# Side-chain changes in a nanobody against a halobacterial gamma-glutamylcyclotransferase

The target was a putative gamma-glutamylcyclotransferase from Halobacteria, or possibly one domain of it: MDVFVYGTLTDPERVASVVSAYEFLAEATLHGLHRVDGRYPTLAPGGTVSGRVLRTQEVEALDAYEGVETGLYVRVSVPRDTPESDAAVAVYVGDPNSLGADAEWPGRGSFPERVRRFVRENEVVVRTRE

The starting binder was a nanobody (VHH): QVKLQQSGGGLVQPGGSLRLSCAASESLSSFLVLGWYRQAPGNQRELVATIMTSGSTKYADSVKGRFTISRDNAKNTVYLQMNNLEPGDTAVYYCNLFNRDEDGNNIHYWGQGTQVTVSS

All structures and binding effects described here were computed, and none was measured. Residues are numbered sequentially along each chain, without an antibody numbering scheme.

The site combined helices and loops. In the starting model, binder CDR1 lay against target R39, T70 and L72. CDR2 covered target E69 to L72 and reached D95, N97 and S98, while CDR3 met target R14, Y40, L72 and A64 to E66. Each variant was made from the running best, initially the starting design, and compared with it.

## Variant 1: S30L, G104F and N106V

Binder S30 made a backbone hydrogen bond to target R39, and G104 grazed target R14, Y40 and Y65. Binder N106 lay against target Y65 and hydrogen-bonded to the backbone of A64 and Y65.

The changes were predicted to weaken binding and were dropped. No reliable complex emerged. Valine cannot make asparagine's side-chain hydrogen bonds, and phenylalanine may have crowded the glycine site, but neither effect was isolated.

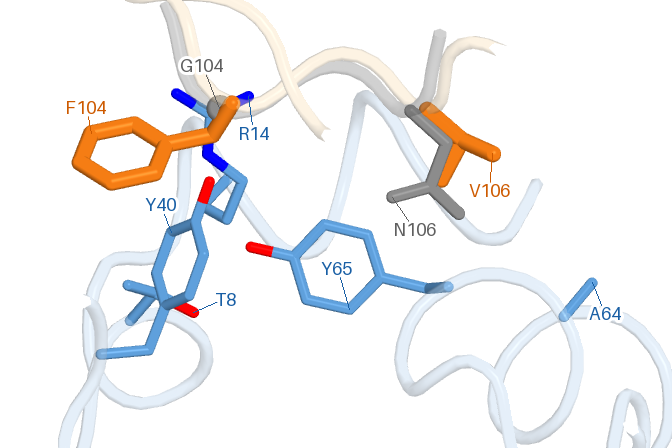
G104F and N106V near target R14, Y40, A64 and Y65, with old side chains gray, new ones orange and target residues blue. The close-ups each come from a single predicted structure, whose polar contacts are dashed; only those that persist from model to model count as bonds in the text.

## Variant 2: L32S, V33I and S54D

In CDR1, L32 contacted target R39 and L72, and V33 contacted target T70 and L72. In CDR2, S54 rested against target N97.

Predicted affinity was much lower, and the starting design was retained. The binding geometry became uncertain. Serine probably gave up nonpolar contact with target L72, and aspartate may have been unwelcome near target D95.

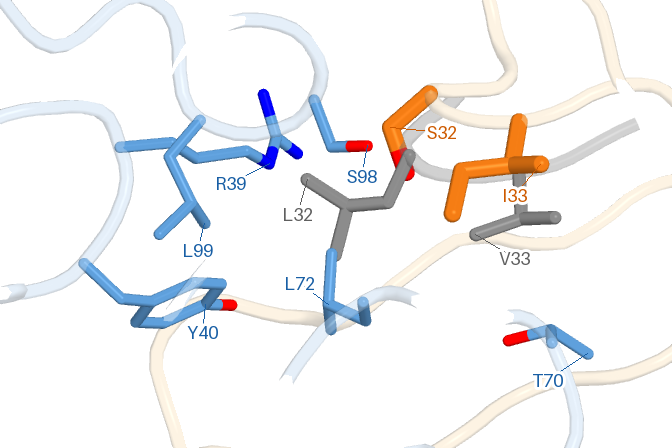
L32S and V33I with target R39, Y40, T70 and L72.

## Variant 3: L32I, V33I and M52L

Binder L32 and V33 both touched target L72, with L32 also meeting R39 and V33 meeting T70. Binder M52 extended across target G71, L72, D95 and S98.

This combination was predicted to be beneficial and became the running best. Binder I32 reached target Y40 and L99 as well as R39 and L72, I33 kept the valine's partners, and L52 contacted target G71 and S98. Hydrogen bonds appeared from binder T53 and S54 to target S98, and from the binder R100 backbone to target Y40. Those from binder T50 to target T70 and from binder N106 to target A64 disappeared.

The branched aliphatic side chains probably fitted this largely nonpolar patch better, although the credit was shared. Because V33I appeared here too, it was unlikely to explain variant 2 alone.

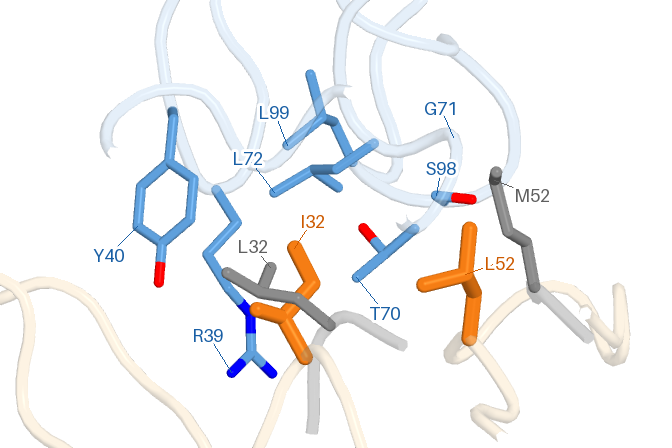
L32I and M52L with target R39, Y40, G71, L72, S98 and L99.

## Variant 4: N99R and R100Y

Binder N99 hydrogen-bonded to target R39 and Y40. Binder R100 lay against target Y40 and Y65, formed a salt bridge with E66 and hydrogen-bonded to the Y65 backbone, while its own backbone bonded to Y40.

The pair was predicted to be strongly deleterious and was discarded. No dependable pose was found. Moving the arginine one position earlier probably cost the salt bridge while bringing positive charge close to target R39.

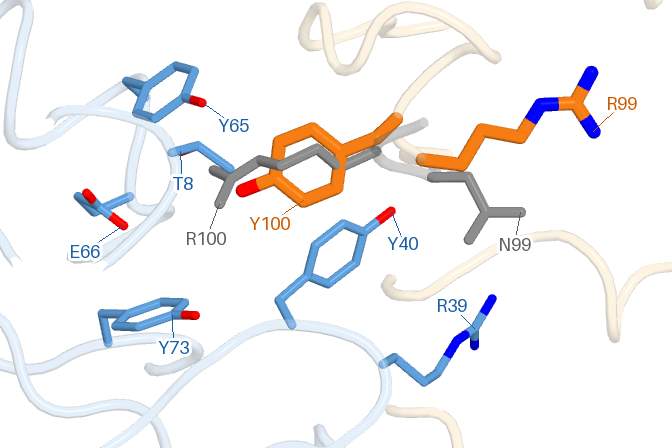
N99R and R100Y with target R39, Y40, Y65 and E66.

## Variant 5: F31P

Binder F31, in CDR1, made only marginal contact with target R39.

Proline was predicted to weaken binding greatly, so F31 stayed. The complex could not be modelled reliably, and so small a lost contact did not explain the result. Proline restricts the backbone and lacks an amide hydrogen, so it may have distorted the loop beside binder I32. The phenyl ring may also have supported the nanobody's own fold.

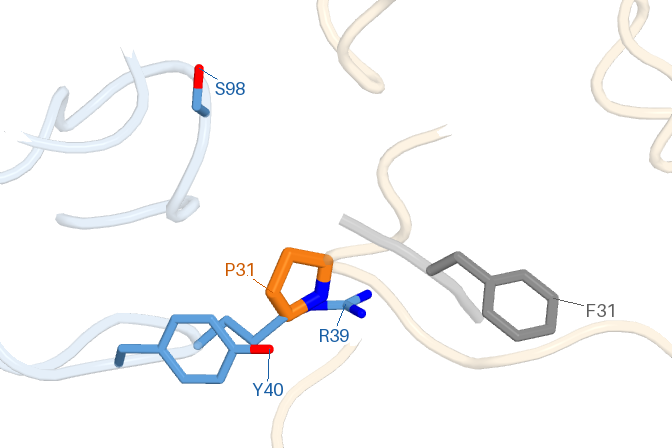
F31P laid onto the earlier design's pose, near target R39, Y40 and S98.

## Variant 6: K58Y, R100L and G104Y

In the running best, K58 touched target T70, R100 joined target Y40, Y65 and E66, and the G104 backbone hydrogen-bonded to target Y65.

Predicted affinity fell sharply, with no convincing pose, and the variant was set aside. Leucine could offer nonpolar contact to the target tyrosines but no charge for E66. Tyrosine at 104 may also have disturbed a turn that relied on glycine's flexibility.

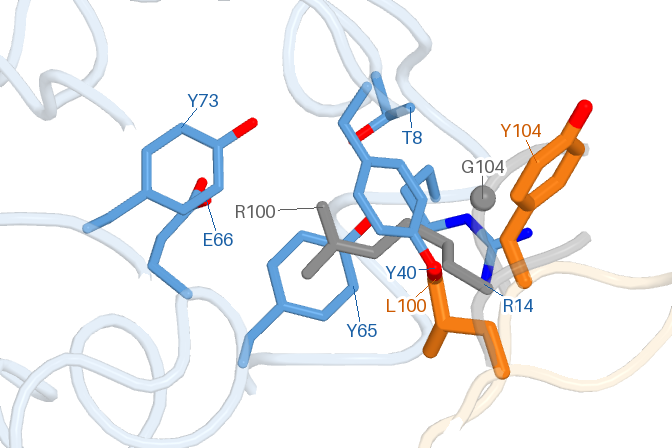
R100L and G104Y with target R14, Y40, Y65 and E66.

## Variant 7: T50V and R100S

Binder T50 rested against target T70, and R100 supplied the salt bridge to target E66 beside Y40 and Y65.

These changes were predicted to be very harmful and were not kept. The binder's placement was unresolved. Valine nearly preserves threonine's shape, whereas serine removes both arginine's reach and its charge, making R100S the likelier cause.

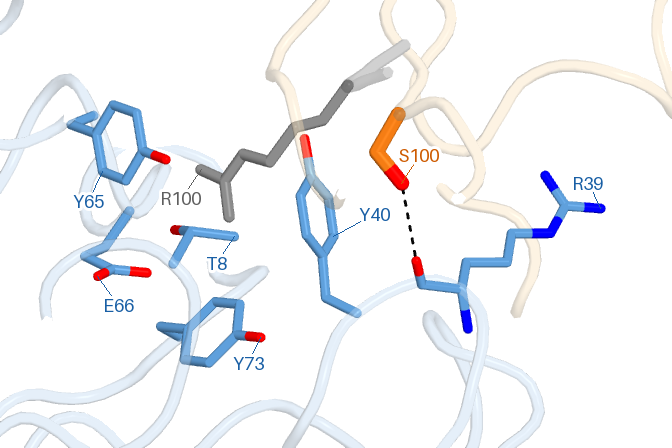
R100S with target Y40, Y65 and E66.

## Variant 8: S30E, T53S and K58Y

The backbone of binder S30 hydrogen-bonded to target R39, T53 bonded to the backbone of target S98, and K58 contacted target T70.

Binding was predicted to weaken, leaving the running best unchanged. Binder E30 and S53 retained the hydrogen bonds, and Y58 touched target G71 instead of T70. The glutamate gained no salt bridge to target R39. Losing a methyl group at 53, or a positive charge near target E69, may have mattered, but the contacts gave no clear answer.

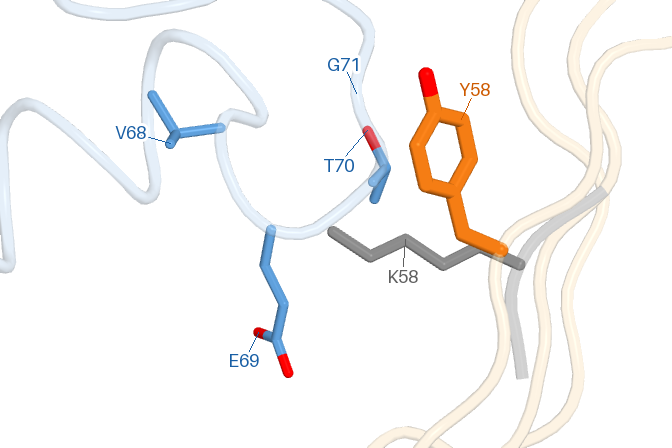
K58Y with target E69, T70 and G71.

## Variant 9: S30Q and D101S

Binder S30 met target R39 through a backbone hydrogen bond, while D101 in CDR3 had no persistent partner on the target.

Predicted affinity was higher, and both changes were carried forward. Binder Q30 only brushed target R39, S101 remained free of lasting contacts, and binder N99 lost its hydrogen bond to target R39. The contacts therefore did not explain the gain. Removing a negative charge may have helped against this acidic target.

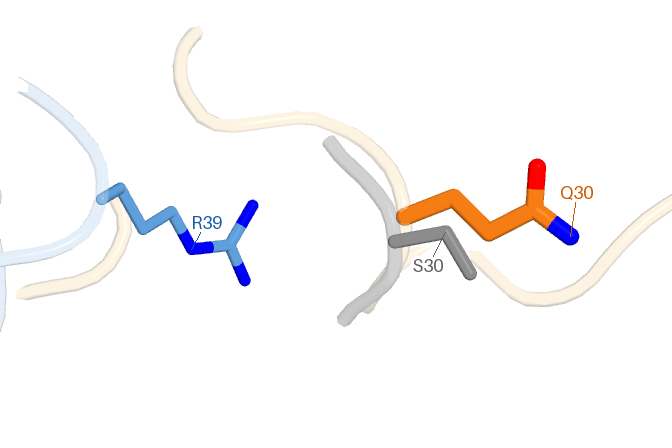
S30Q beside target R39.

## Variant 10: T53I

By this stage, binder T53 in CDR2 had only a faint contact with target S98.

Isoleucine was predicted to strengthen binding and entered the running best. Binder I53 settled against target S98. It kept threonine's branched shape while replacing the hydroxyl with a larger nonpolar group, which probably filled space at the edge of the site. As the only change, it accounted for the gain.

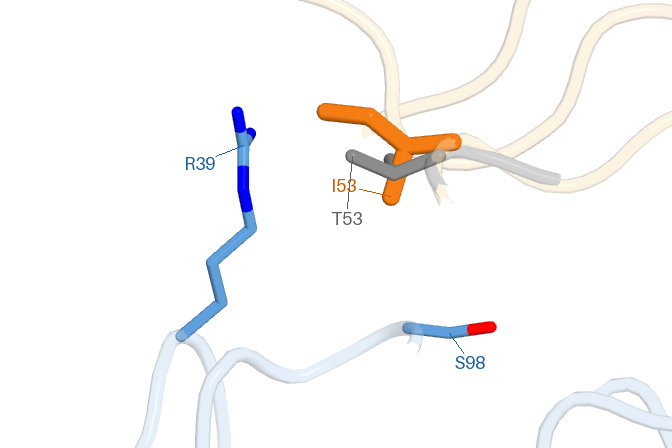
T53I with target R39 and S98.

## Variant 11: S29L and N105Y

The backbone of binder S29 hydrogen-bonded to target R39. Binder N105 now made little contact with target R14.

The pair was predicted to be helpful and gave a new running best. Binder L29 preserved the backbone bond. Binder Y105 lay against target R14 and S17 and hydrogen-bonded to R14, although the binder G104 backbone lost its bond to that arginine. Tyrosine offers a broad ring and a polar hydroxyl, both suited to an exposed arginine. The new contacts pointed to N105Y, but it was not tested separately.

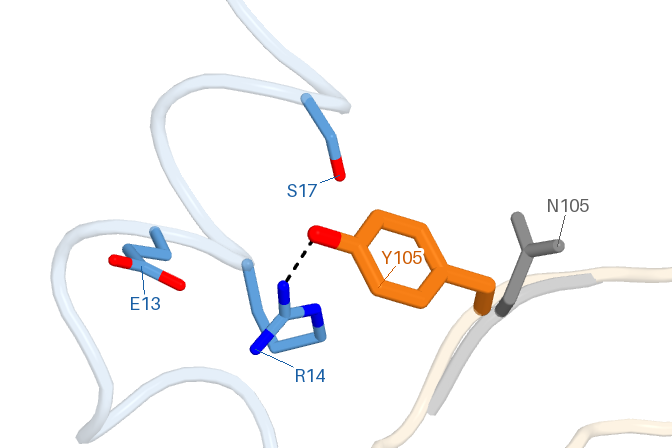
N105Y with target E13, R14 and S17.

## Variant 12: F31T and R100P

Binder F31 skimmed target R39, while R100 engaged target Y40, Y65 and E66 through its side chain and backbone.

The variant was predicted to be strongly deleterious and was rejected. No trustworthy complex was obtained. Proline could not form the salt bridge and probably altered the backbone facing target Y40. Removing the ring at 31 may have added to the loss.

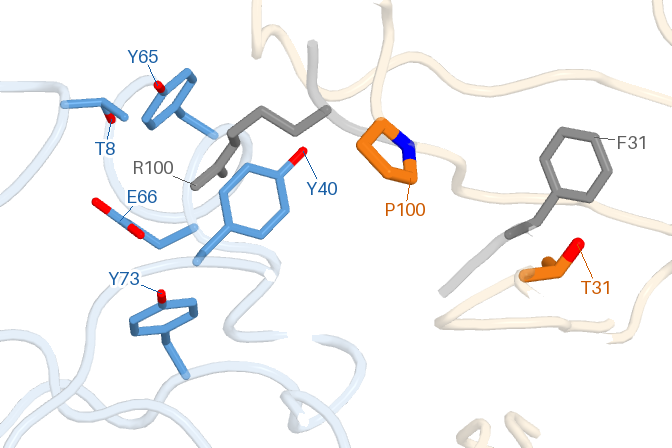
F31T and R100P with target Y40, Y65 and E66.

## Variant 13: T50K and S54T

Binder T50 contacted target T70. Binder S54 fitted against target N97 and S98 and hydrogen-bonded to S98.

Much lower affinity was predicted, so neither change was adopted. The pose was uncertain. Lysine may have been too long for the space beside target T70, and threonine, despite keeping a hydroxyl, may have crowded target N97 and S98.

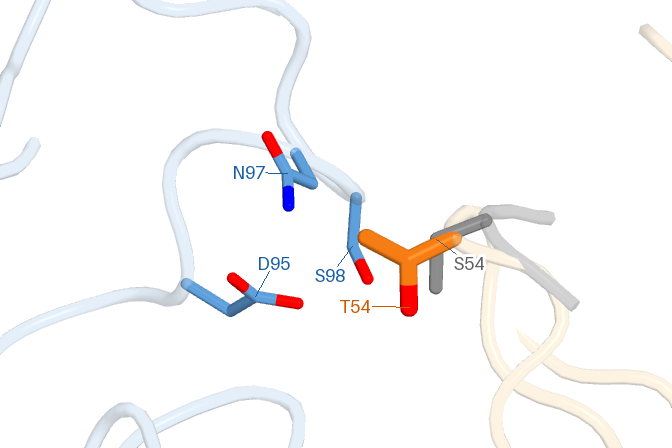
S54T laid onto the earlier design's pose, with target D95, N97 and S98.

## Variant 14: T50N and R100F

Binder T50 sat against target T70, and R100 lay along target Y40 and Y65, paired with E66.

Together the changes were predicted to weaken binding severely, and the running best stood. Modelling gave no secure placement. Phenylalanine might suit neighbouring tyrosines, but it offers neither a charge nor a side-chain hydrogen bond. The effect of T50N could not be separated.

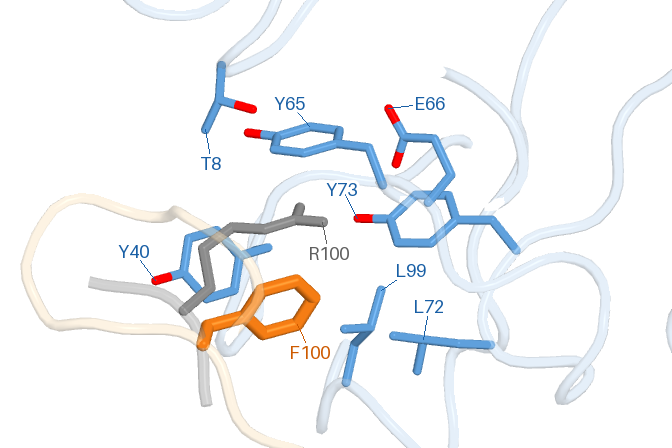
R100F with target Y40, Y65, E66 and L72.

## Variant 15: R100W

Here only binder R100 was changed, with its contacts to target Y40 and Y65 and its salt bridge to E66.

Tryptophan was predicted to be very harmful, and arginine was retained. Again there was no reliable pose. Even a large ring with a hydrogen-bond donor did not substitute, suggesting that the site favored a slender, positively charged side chain. This fitted all the earlier variants that replaced R100.

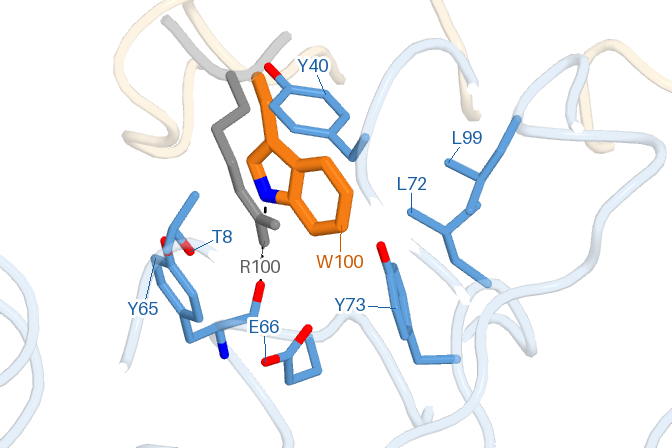
R100W with target Y40, Y65, E66 and L72.

## Variant 16: I32V and L52R

Binder I32 touched target R39, Y40, L72 and L99, and L52 now covered target T70, G71 and L72.

Predicted affinity dropped steeply, and the variant was abandoned without a well-defined complex. Valine probably left some space unfilled, while arginine may have buried a charge against the largely nonpolar surface around target L72.

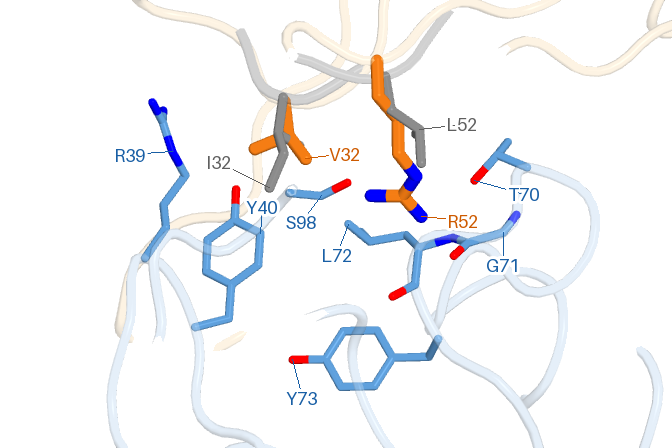
I32V and L52R laid onto the earlier design's pose, with target R39, Y40, T70, G71 and L72.

## Variant 17: L29D and I32Q

The backbone of binder L29 bonded to target R39, and I32 nestled among target R39, Y40, L72 and L99.

The changes were predicted to be highly deleterious and were not carried forward. No credible pose resulted. Glutamine probably placed a polar amide where a hydrocarbon fitted better, consistent with the serine in variant 2. Any attraction between the aspartate and target R39 did not rescue the variant.

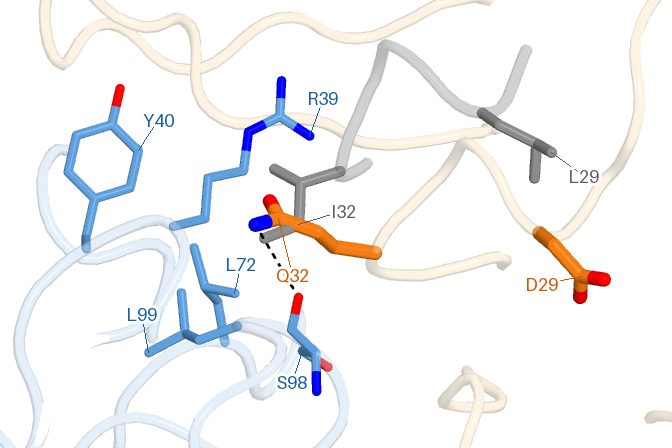
L29D and I32Q with target R39, Y40, L72 and L99.

## Variant 18: I33F and N99L

Binder I33 contacted target T70 and L72, and N99 hydrogen-bonded to target Y40.

Binding was predicted to be far weaker, and the running best was kept. The interface could not be established. Phenylalanine may have overfilled a space suited to valine or isoleucine, and leucine could not reproduce asparagine's hydrogen bond.

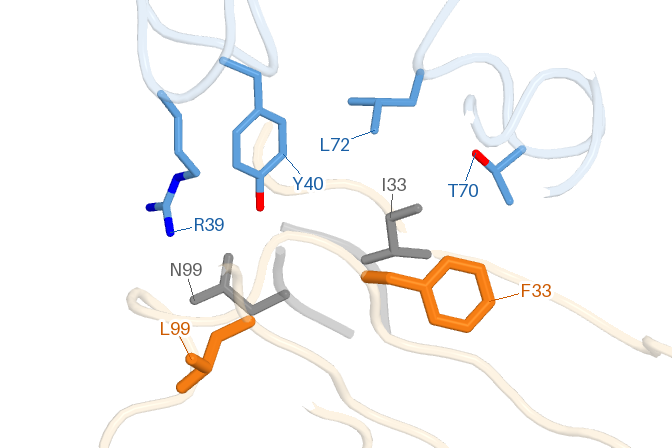
I33F and N99L laid onto the earlier design's pose, with target R39, Y40, T70 and L72.

## The final design and what the target favored

The best design overall was variant 11: QVKLQQSGGGLVQPGGSLRLSCAASESLLQFIILGWYRQAPGNQRELVATILISGSTKYADSVKGRFTISRDNAKNTVYLQMNNLEPGDTAVYYCNLFNRSEDGYNIHYWGQGTQVTVSS

It carried S29L, S30Q, L32I, V33I, M52L, T53I, D101S and N105Y. Its predicted affinity was much higher than that of the starting design, and its interface was modelled with confidence.

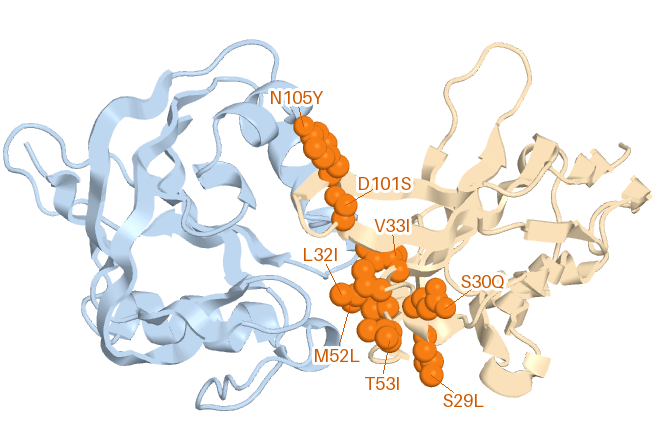
The final complex, with the target pale blue, the binder pale orange and side chains that differ from the start as orange spheres.

The predictions favored arginine at binder position 100, lying against target Y40 and Y65 and pairing with E66. They also favored medium-sized aliphatic side chains around target L72, namely binder I32, I33 and L52, and isoleucine at 53 against target S98. Tyrosine at 105 appeared to suit target R14 and S17.

Small or polar residues completed the modelled interface: binder T50 against target T70, S54 bonding to target S98, N99 to target Y40, and G104 and N106 to target Y65. Binder positions 29 and 30 held target R39 through their backbones in the final model, so their side-chain requirements were less clear.

The predictions argued most directly against replacing R100 or placing proline at 31. With less certainty, because the changes came in combinations, they disfavored smaller or polar residues at 32, charge at 52, replacing T50 or N99, tyrosine at 58, and added bulk at 33, 54 or 104.